Shaping a minibinder against an AIG2-like domain

Our target is a gamma-glutamylcyclotransferase AIG2-like domain-containing protein from Micrococcales, and the sequence may cover just one domain of it.

The target reads: MTRPEERHVERIFSFGTLQDPVVQASLFGRPLVARADSLHGWALRDIRIDDAEVVALSGLDMHPALVETGSTQDVVCGAILEVTPKELVDADVYERRTFHRISVVLESGTRAWAYVPSS

The starting binder, a helical chain of 71 residues, reads: QKTMEEIFLEAAEKSKTKEDFKKLFVKLFNEERAKNGKKKKLSEDTLAKEIVLLFKKLVEQGDPRIKKFQN

Structure prediction before any mutation:
Amino acid sequence: MTRPEERHVERIFSFGTLQDPVVQASLFGRPLVARADSLHGWALRDIRIDDAEVVALSGLDMHPALVETGSTQDVVCGAILEVTPKELVDADVYERRTFHRISVVLESGTRAWAYVPSS
Amino acid sequence: QKTMEEIFLEAAEKSKTKEDFKKLFVKLFNEERAKNGKKKKLSEDTLAKEIVLLFKKLVEQGDPRIKKFQN
């Protein structure tokens, strides 16, 4: 007997657009279960998108990005999103141009993936 | 000279499935890049976030050419 909780569940910590229901519908075809949490030792900094034609698609030339500071007083608030392994791959593609994922431990003690700048 | 949004909507209008829409958009987007002197073609995967965000914007604006692809 296979229970849902016994299937592979991955966790993504998101401070941004992955929390958006329209984004979730587009990527996953369903809303995600979300739980508020925080990441210590990191801050948000805007990074610039340098391709004008890419910027014209989204209308955004800056994206907030996680930057590791090492200070426990720096906190980023966000949410844990529960995904399947396939959905994690889809999230990787969504973030791929600018970010890669790393494993972090959140304020609650929960281990989750977070997307951080690749360069 | 077409805008990227006009290219996006053209691809949406001419396509029956979301998969065909994304493929056609990427093709037309890269054709426009070539006219502007950009040699490197960008893949659907490389453009994934921007496609989703422009889609979201246009759905919020109520464009019927886009809404046919909503889940």

The site on the target is mostly helical. It takes in Val22, Val23 and Ser26, a stretch from Glu53 to Ser58, and another from Val93 to Arg96, with Asp20 and Arg97 in loops. Every structure and every effect on binding here comes from computation, not experiment. We compare each mutant with the best design so far, which we call the template. Replacements are always in the binder.

We begin with M4I/D45E/K49Q. Met4, in the binder's first helix, rests on the target's Ala56 and Leu57. In the third helix, Asp45 and Lys49 form salt bridges to the target's Arg96 and Glu95. One would expect this mutant to bind more weakly than the template, so we set it aside. Its pose is uncertain, but losing the charge that faces Glu95 may contribute.

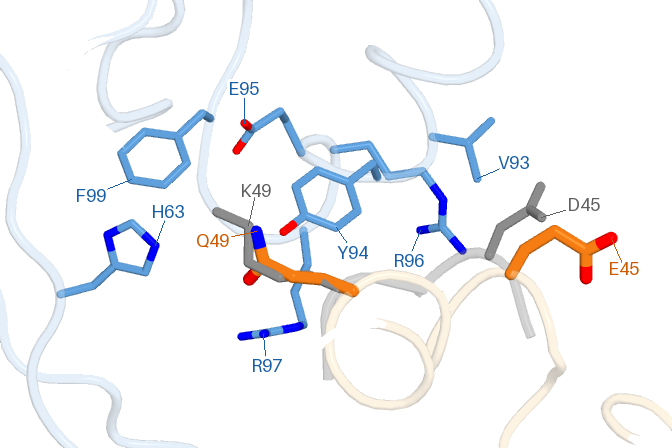
K49Q and D45E near the target's Glu95 and Arg96, with old side chains gray, new ones orange and target residues blue. These views use one predicted model apiece and draw its polar contacts as dashes; the text goes by what most predictions agree on, which may be fewer bonds.

Next is E32Y/L47R/L54N. Glu32 grazes the target's Glu53, Leu47 grazes its Val54 and Leu57, and Leu54 lies against Leu57. Computationally, this mutant binds far less favorably than the template and has no reliable placement. Polar side chains are plausibly poor substitutes for two leucines facing a hydrophobic patch.

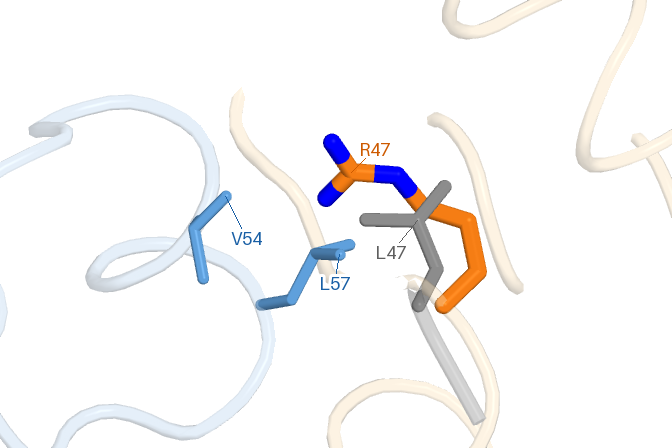
L47R, laid onto the template's pose, beside the target's Val54 and Leu57.

Now take K18F/N71Q. Lys18, in the second helix, just reaches the target's Ser26, while the terminal Asn71 has no lasting contact. Grafting this pair onto the template loosens its predicted grip. The pose is unsettled, and such sparse contacts do not explain the loss.

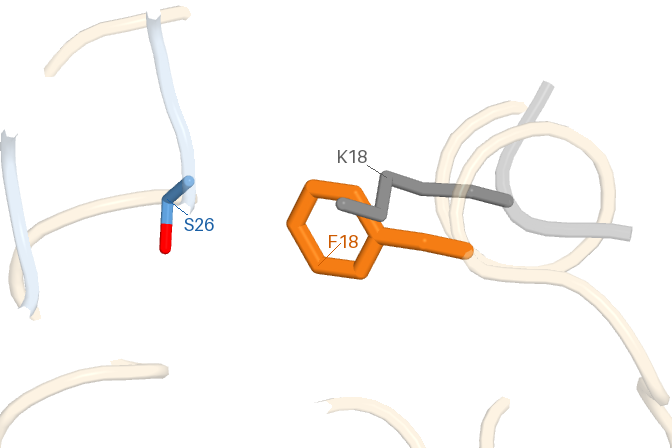
K18F beside the target's Ser26.

In R33M/D45E, we change two charged residues: Arg33 pairs with the target's Asp51 and Glu53, and Asp45 with its Arg96. The predicted effect on binding is unfavorable, with no dependable pose. Methionine cannot form salt bridges and glutamate moves its charge farther out, but we cannot separate the two effects.

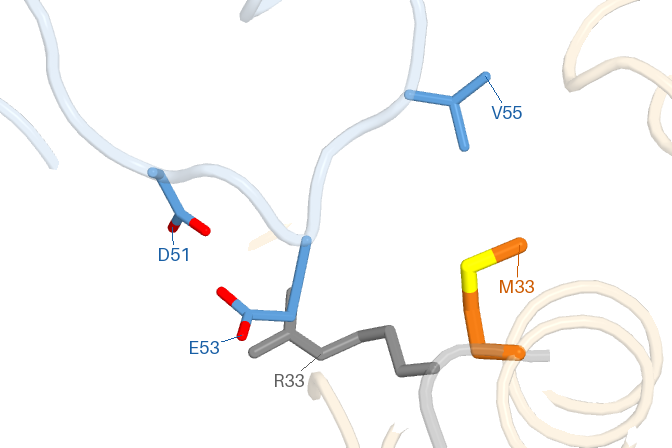
R33M near the target's Asp51 and Glu53.

A48P/K49R/E50R alters three consecutive residues of the third helix. Ala48 touches the target's Val93, Lys49 meets its Tyr94 and Glu95, and Glu50 pairs with its Arg97. Swapping these in should leave a much weaker binder, according to the prediction, and no clear pose emerges. Proline tends to break helices, and an arginine at position 50 could repel Arg97.

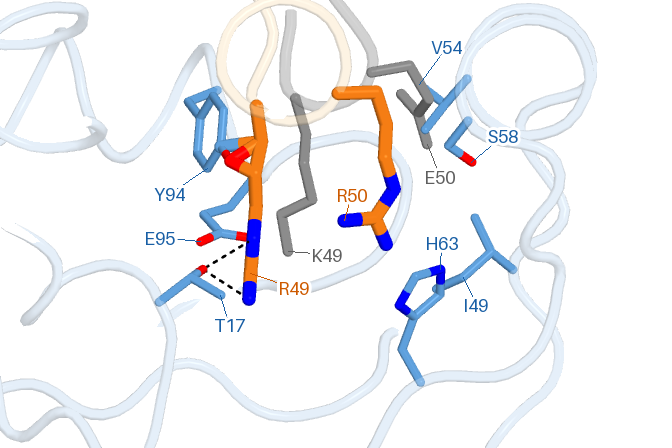
E50R and K49R with the target's Val54, Ser58, Tyr94 and Glu95.

Consider K22R/A48I/I66M. Of these residues, only Ala48 makes steady contact, with the target's Val93. Predicted recognition of the target improves, and this mutant becomes the template. Arg22 donates a hydrogen bond to the backbone of the target's Ser26, Ile48 offers Val93 a larger hydrophobic side chain, and Met66 stays clear. The binder's Leu47 and Phe55 also settle against the target's Leu57 and Val22, while a few contacts from the first two helices fade. The new bond and the rearranged packing may both help.

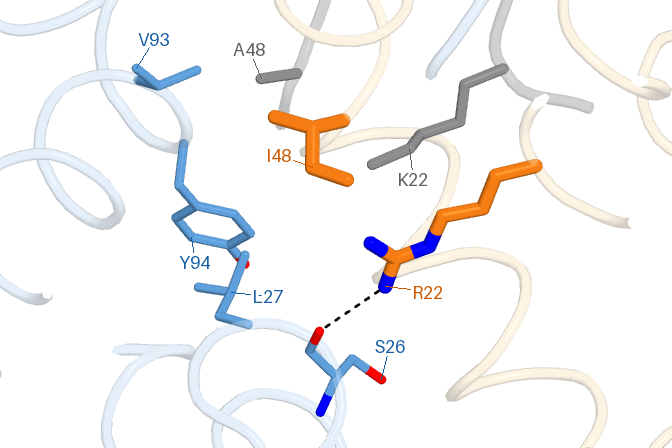
A48I and K22R with the target's Ser26, Leu27, Val93 and Tyr94.

From there we try D45L/L47N. In this template Asp45 leans on the target's Val93, and Leu47 on its Leu57. We would expect, from the model, far weaker binding than the template's. The placement is doubtful, though asparagine probably makes a poor partner for Leu57.

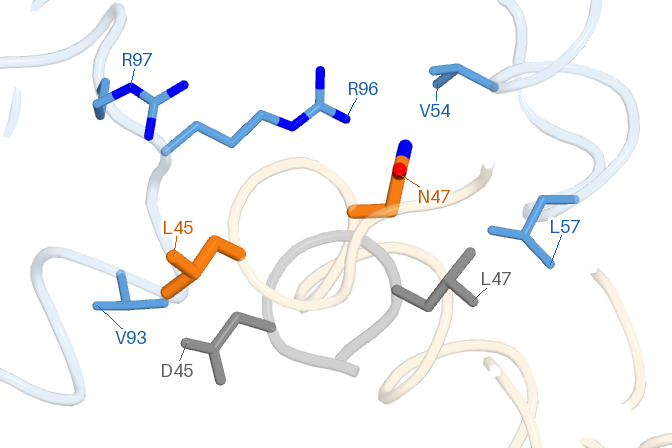
L47N and D45L near the target's Leu57, Val93 and Arg96.

R22Y/K49E/K56I replaces three basic residues. Arg22 bonds to the target's Ser26 backbone, Lys49 pairs with its Glu95, and Lys56, also in the third helix, with its Asp20. In the computation, this mutant compares very unfavorably with the template and finds no convincing pose. A likely cause is that both lysine salt bridges go, with one turned into a repulsion.

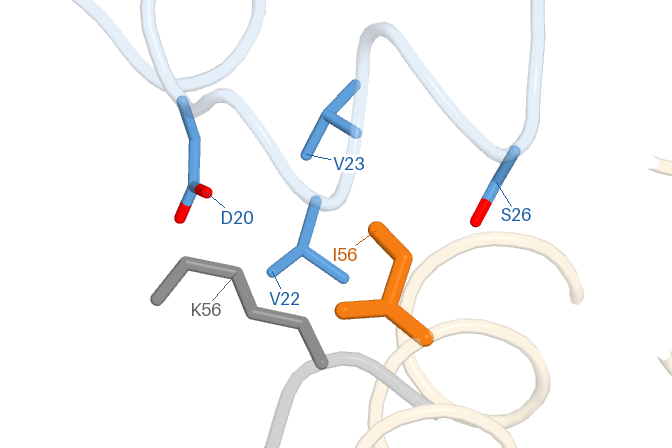
K56I beside the target's Asp20, Val22 and Val23.

K18N/R22M/R33K lies wholly in the second helix. Lys18 skims the target's Ala25 and Ser26, Arg22 bonds to Ser26, and Arg33 pairs with the target's Glu53. Grafting these on greatly loosens the modelled grip, leaving the pose unresolved. Methionine cannot supply the arginine's hydrogen bond, which may be part of the cost.

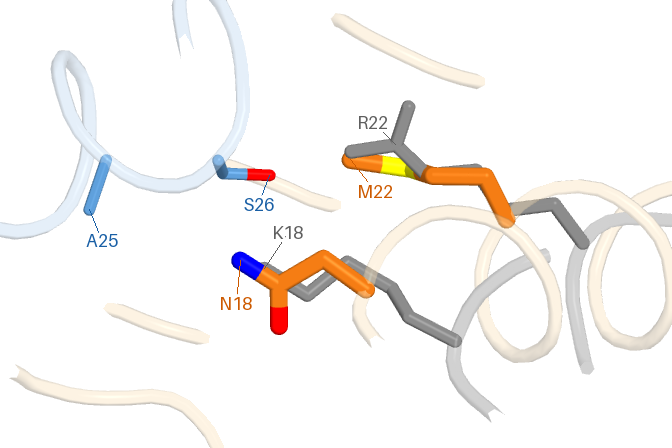
R22M and K18N beside the target's Ala25 and Ser26.

With R22T/F29Y/K56N, we revisit Arg22 and Lys56, partners of the target's Ser26 and Asp20, and add Phe29, which rests on its Leu57. The computed effect is strongly unfavorable, and the placement unreliable. Threonine and asparagine may be too short for the old polar contacts, while tyrosine could bring a hydroxyl into a nonpolar spot.

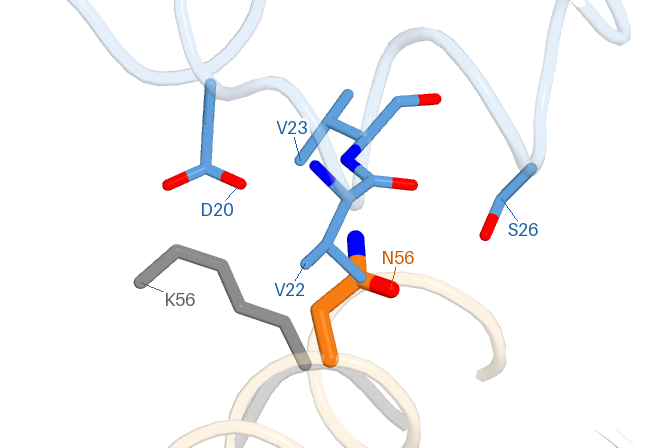
K56N, laid onto the template's pose, near the target's Asp20 and Val22.

We move to M4I/R33K/L42N. Met4 touches the target's Leu57, Arg33 pairs with its Glu53, and Leu42, in a binder loop, brushes Glu53. These swaps are predicted to leave a much weaker binder. With no trustworthy pose, the contacts offer no clear explanation.

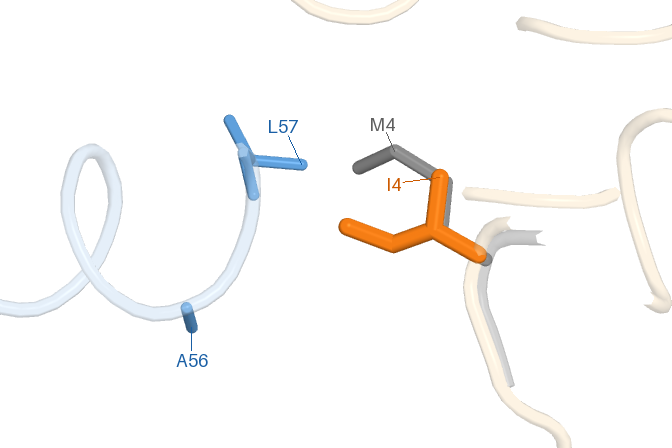
M4I, laid onto the template's pose, beside the target's Ala56 and Leu57.

Then comes K18F/F21L/N71Q. Lys18 lightly touches the target's Ala25 and Ser26, and neither Phe21 nor Asn71 has a steady contact. Modelled recognition is better than the template's, so we carry all three forward. Phe18 now lies against Ser26, while Leu21 and Gln71 stay off the target. The binder's Leu42 gains contact with the target's Leu57, although Met4 slips off it and Arg33 loses its salt bridge. Recall that K18F/N71Q lowered predicted binding on the starting design. The difference could come from F21L, from the replacements adopted in between, or from both.

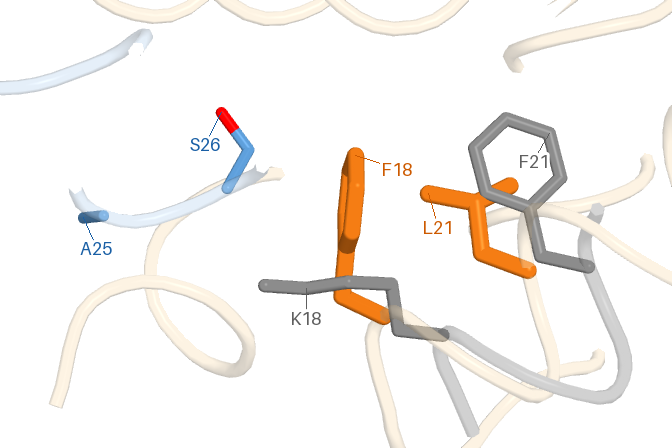
K18F and F21L with the target's Ala25 and Ser26.

On this template we test K49E/V59I. Lys49 lies along the target's Tyr94 and pairs with its Glu95, and Val59 touches its Val22. One would expect this mutant to bind far more weakly. Its pose is uncertain, but an acid facing Glu95 is a more obvious suspect than the extra carbon at position 59.

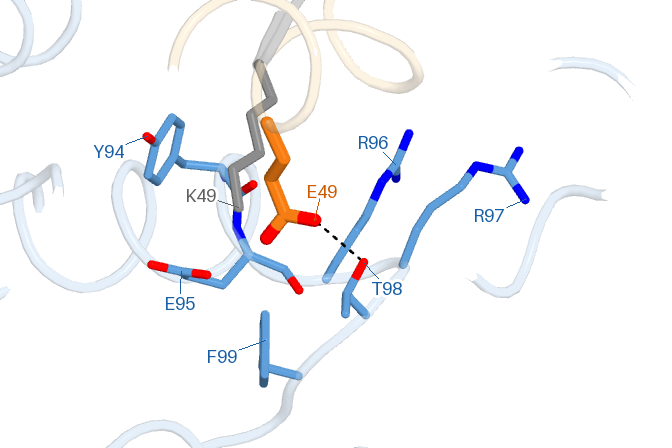
K49E near the target's Tyr94 and Glu95.

In R22E/L42M/E60A, Arg22 by now only grazes the target's Ser26, Leu42 sits on its Leu57, and Glu60 lies near the like charge of its Asp20. Computationally, binding is much less favorable, with no secure pose. Any relief from removing Glu60 seems to be outweighed, though the contacts do not tell us by what.

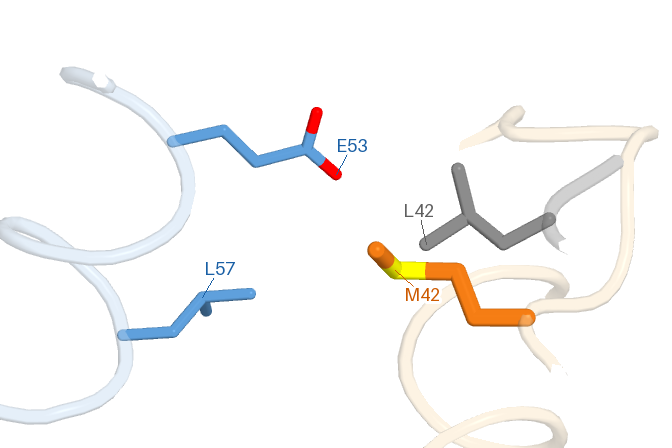
L42M beside the target's Glu53 and Leu57.

K49I/K56R changes the lysines paired with the target's Glu95 and Asp20. Grafting them onto the template sharply loosens the predicted grip, and the placement is unclear. Isoleucine cannot pair with Glu95. Arginine keeps the charge facing Asp20, but we cannot tell whether its bulkier tip fits.

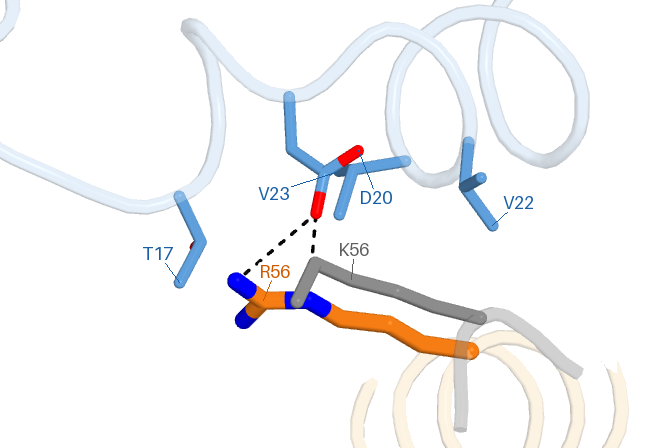
K56R near the target's Thr17, Asp20 and Val22.

Now D45Y/L47M/K49V. Here Asp45 touches the target's Val93 and pairs with its Arg96, Leu47 meets its Leu57, and Lys49 pairs with its Glu95. The modelled effect on binding is highly unfavorable. No firm pose is found, but giving up two neighboring salt bridges is a plausible cause.

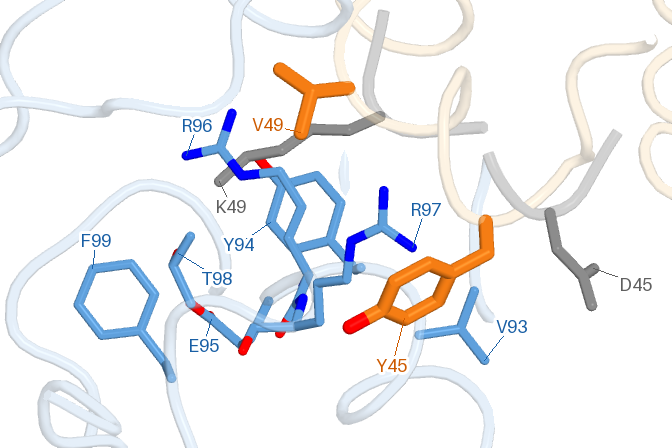
D45Y and K49V near the target's Val93, Tyr94, Glu95 and Arg96.

V52I/E60D involves Val52, in the third helix, which nestles among the target's Val23, Ser26, Leu27 and Tyr94, and Glu60, near its Asp20. Swapping these in gives a stronger predicted binder, our new template. Ile52 keeps the same neighbors and may fill the hollow more completely, while the shorter Asp60 no longer sits close to Asp20. The binder's Met4 and Lys56 also regain contact with the target's Leu57 and Val22. Better filling, less repulsion or both could account for the gain.

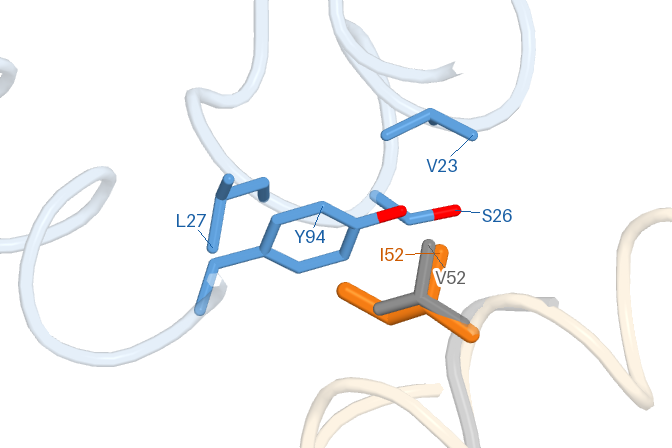
V52I among the target's Val23, Ser26, Leu27 and Tyr94.

We turn to L47I/K49E/V59A. Leu47 rests on the target's Leu57, Lys49 meets its Tyr94 and Glu95, and Val59 brushes its Val22. Predicted recognition is far poorer than the template's. Ile47 still touches Leu57, and Ala59 loses a marginal contact. Glu49 stays on Tyr94 but puts its negative charge beside Glu95, the likeliest source of the loss.

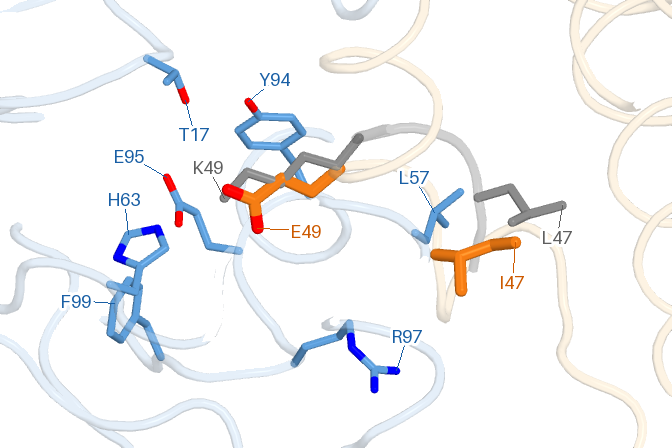
K49E and L47I with the target's Leu57, Tyr94 and Glu95.

In F29M/L42N/I48F, Phe29 and Leu42 both lie on the target's Leu57, and Ile48 skims its Val93 and Tyr94. The model leads us to expect much weaker binding. Met29 and Asn42 both leave Leu57 for the target's Glu53, the first grazing it and the second forming a hydrogen bond. Phe48 presses against the target's Leu27, Val93 and Tyr94, but the binder's Ile52 loses Leu27 and its Asp45 loses Val93. The new contacts apparently fail to repay the lost hydrophobic packing.

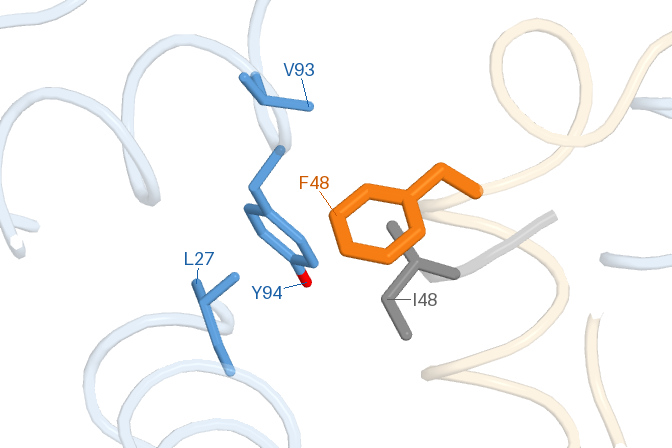
I48F with the target's Leu27, Val93 and Tyr94.

The best design overall therefore carries K18F/F21L/K22R/A48I/V52I/E60D/I66M/N71Q. Its predicted binding is far better than the starting design's, and its modelled interface is confident.

Its sequence is: QKTMEEIFLEAAEKSKTFEDLRKLFVKLFNEERAKNGKKKKLSEDTLIKEIILLFKKLVDQGDPRMKKFQQ

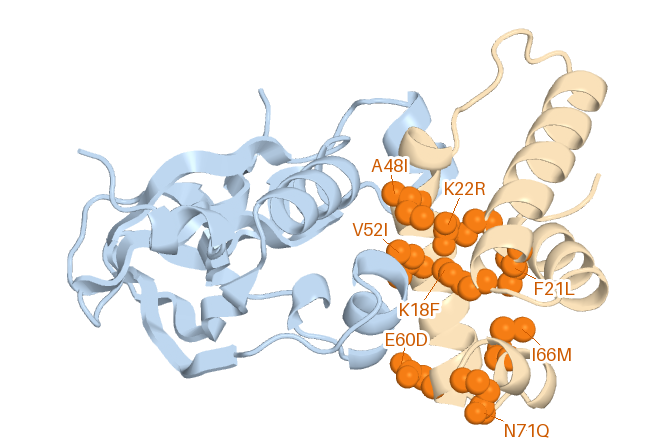
The final complex, with the target pale blue, the binder pale orange and side chains that differ from the start as orange spheres.

So what does this target want? Since replacements came in groups, each preference is an inference. The predictions favor a third helix that combines hydrophobic packing with complementary charges. The binder's Ile52 sits among the target's Val23, Ser26, Leu27 and Tyr94, with Leu53 on the target's Thr17 and Phe55 on its Val22. Around them, Lys49 pairs with the target's Glu95, Glu50 with its Arg97, and Lys56 with its Asp20, while the backbone of Thr46 bonds to Arg97. Every mutant that changes Lys49, Lys56 or Asp45, which rests on the target's Val93, is predicted to bind less well, even when the charge is kept.

The predictions also favor covering the target's Leu57 with hydrophobic side chains, here Met4, Phe29, Leu42 and Leu47, and they accommodate Phe18 against its Ser26 in this background. They argue against polar replacements around Leu57, proline within the third helix, and like charges facing the target's Glu95 or Arg97.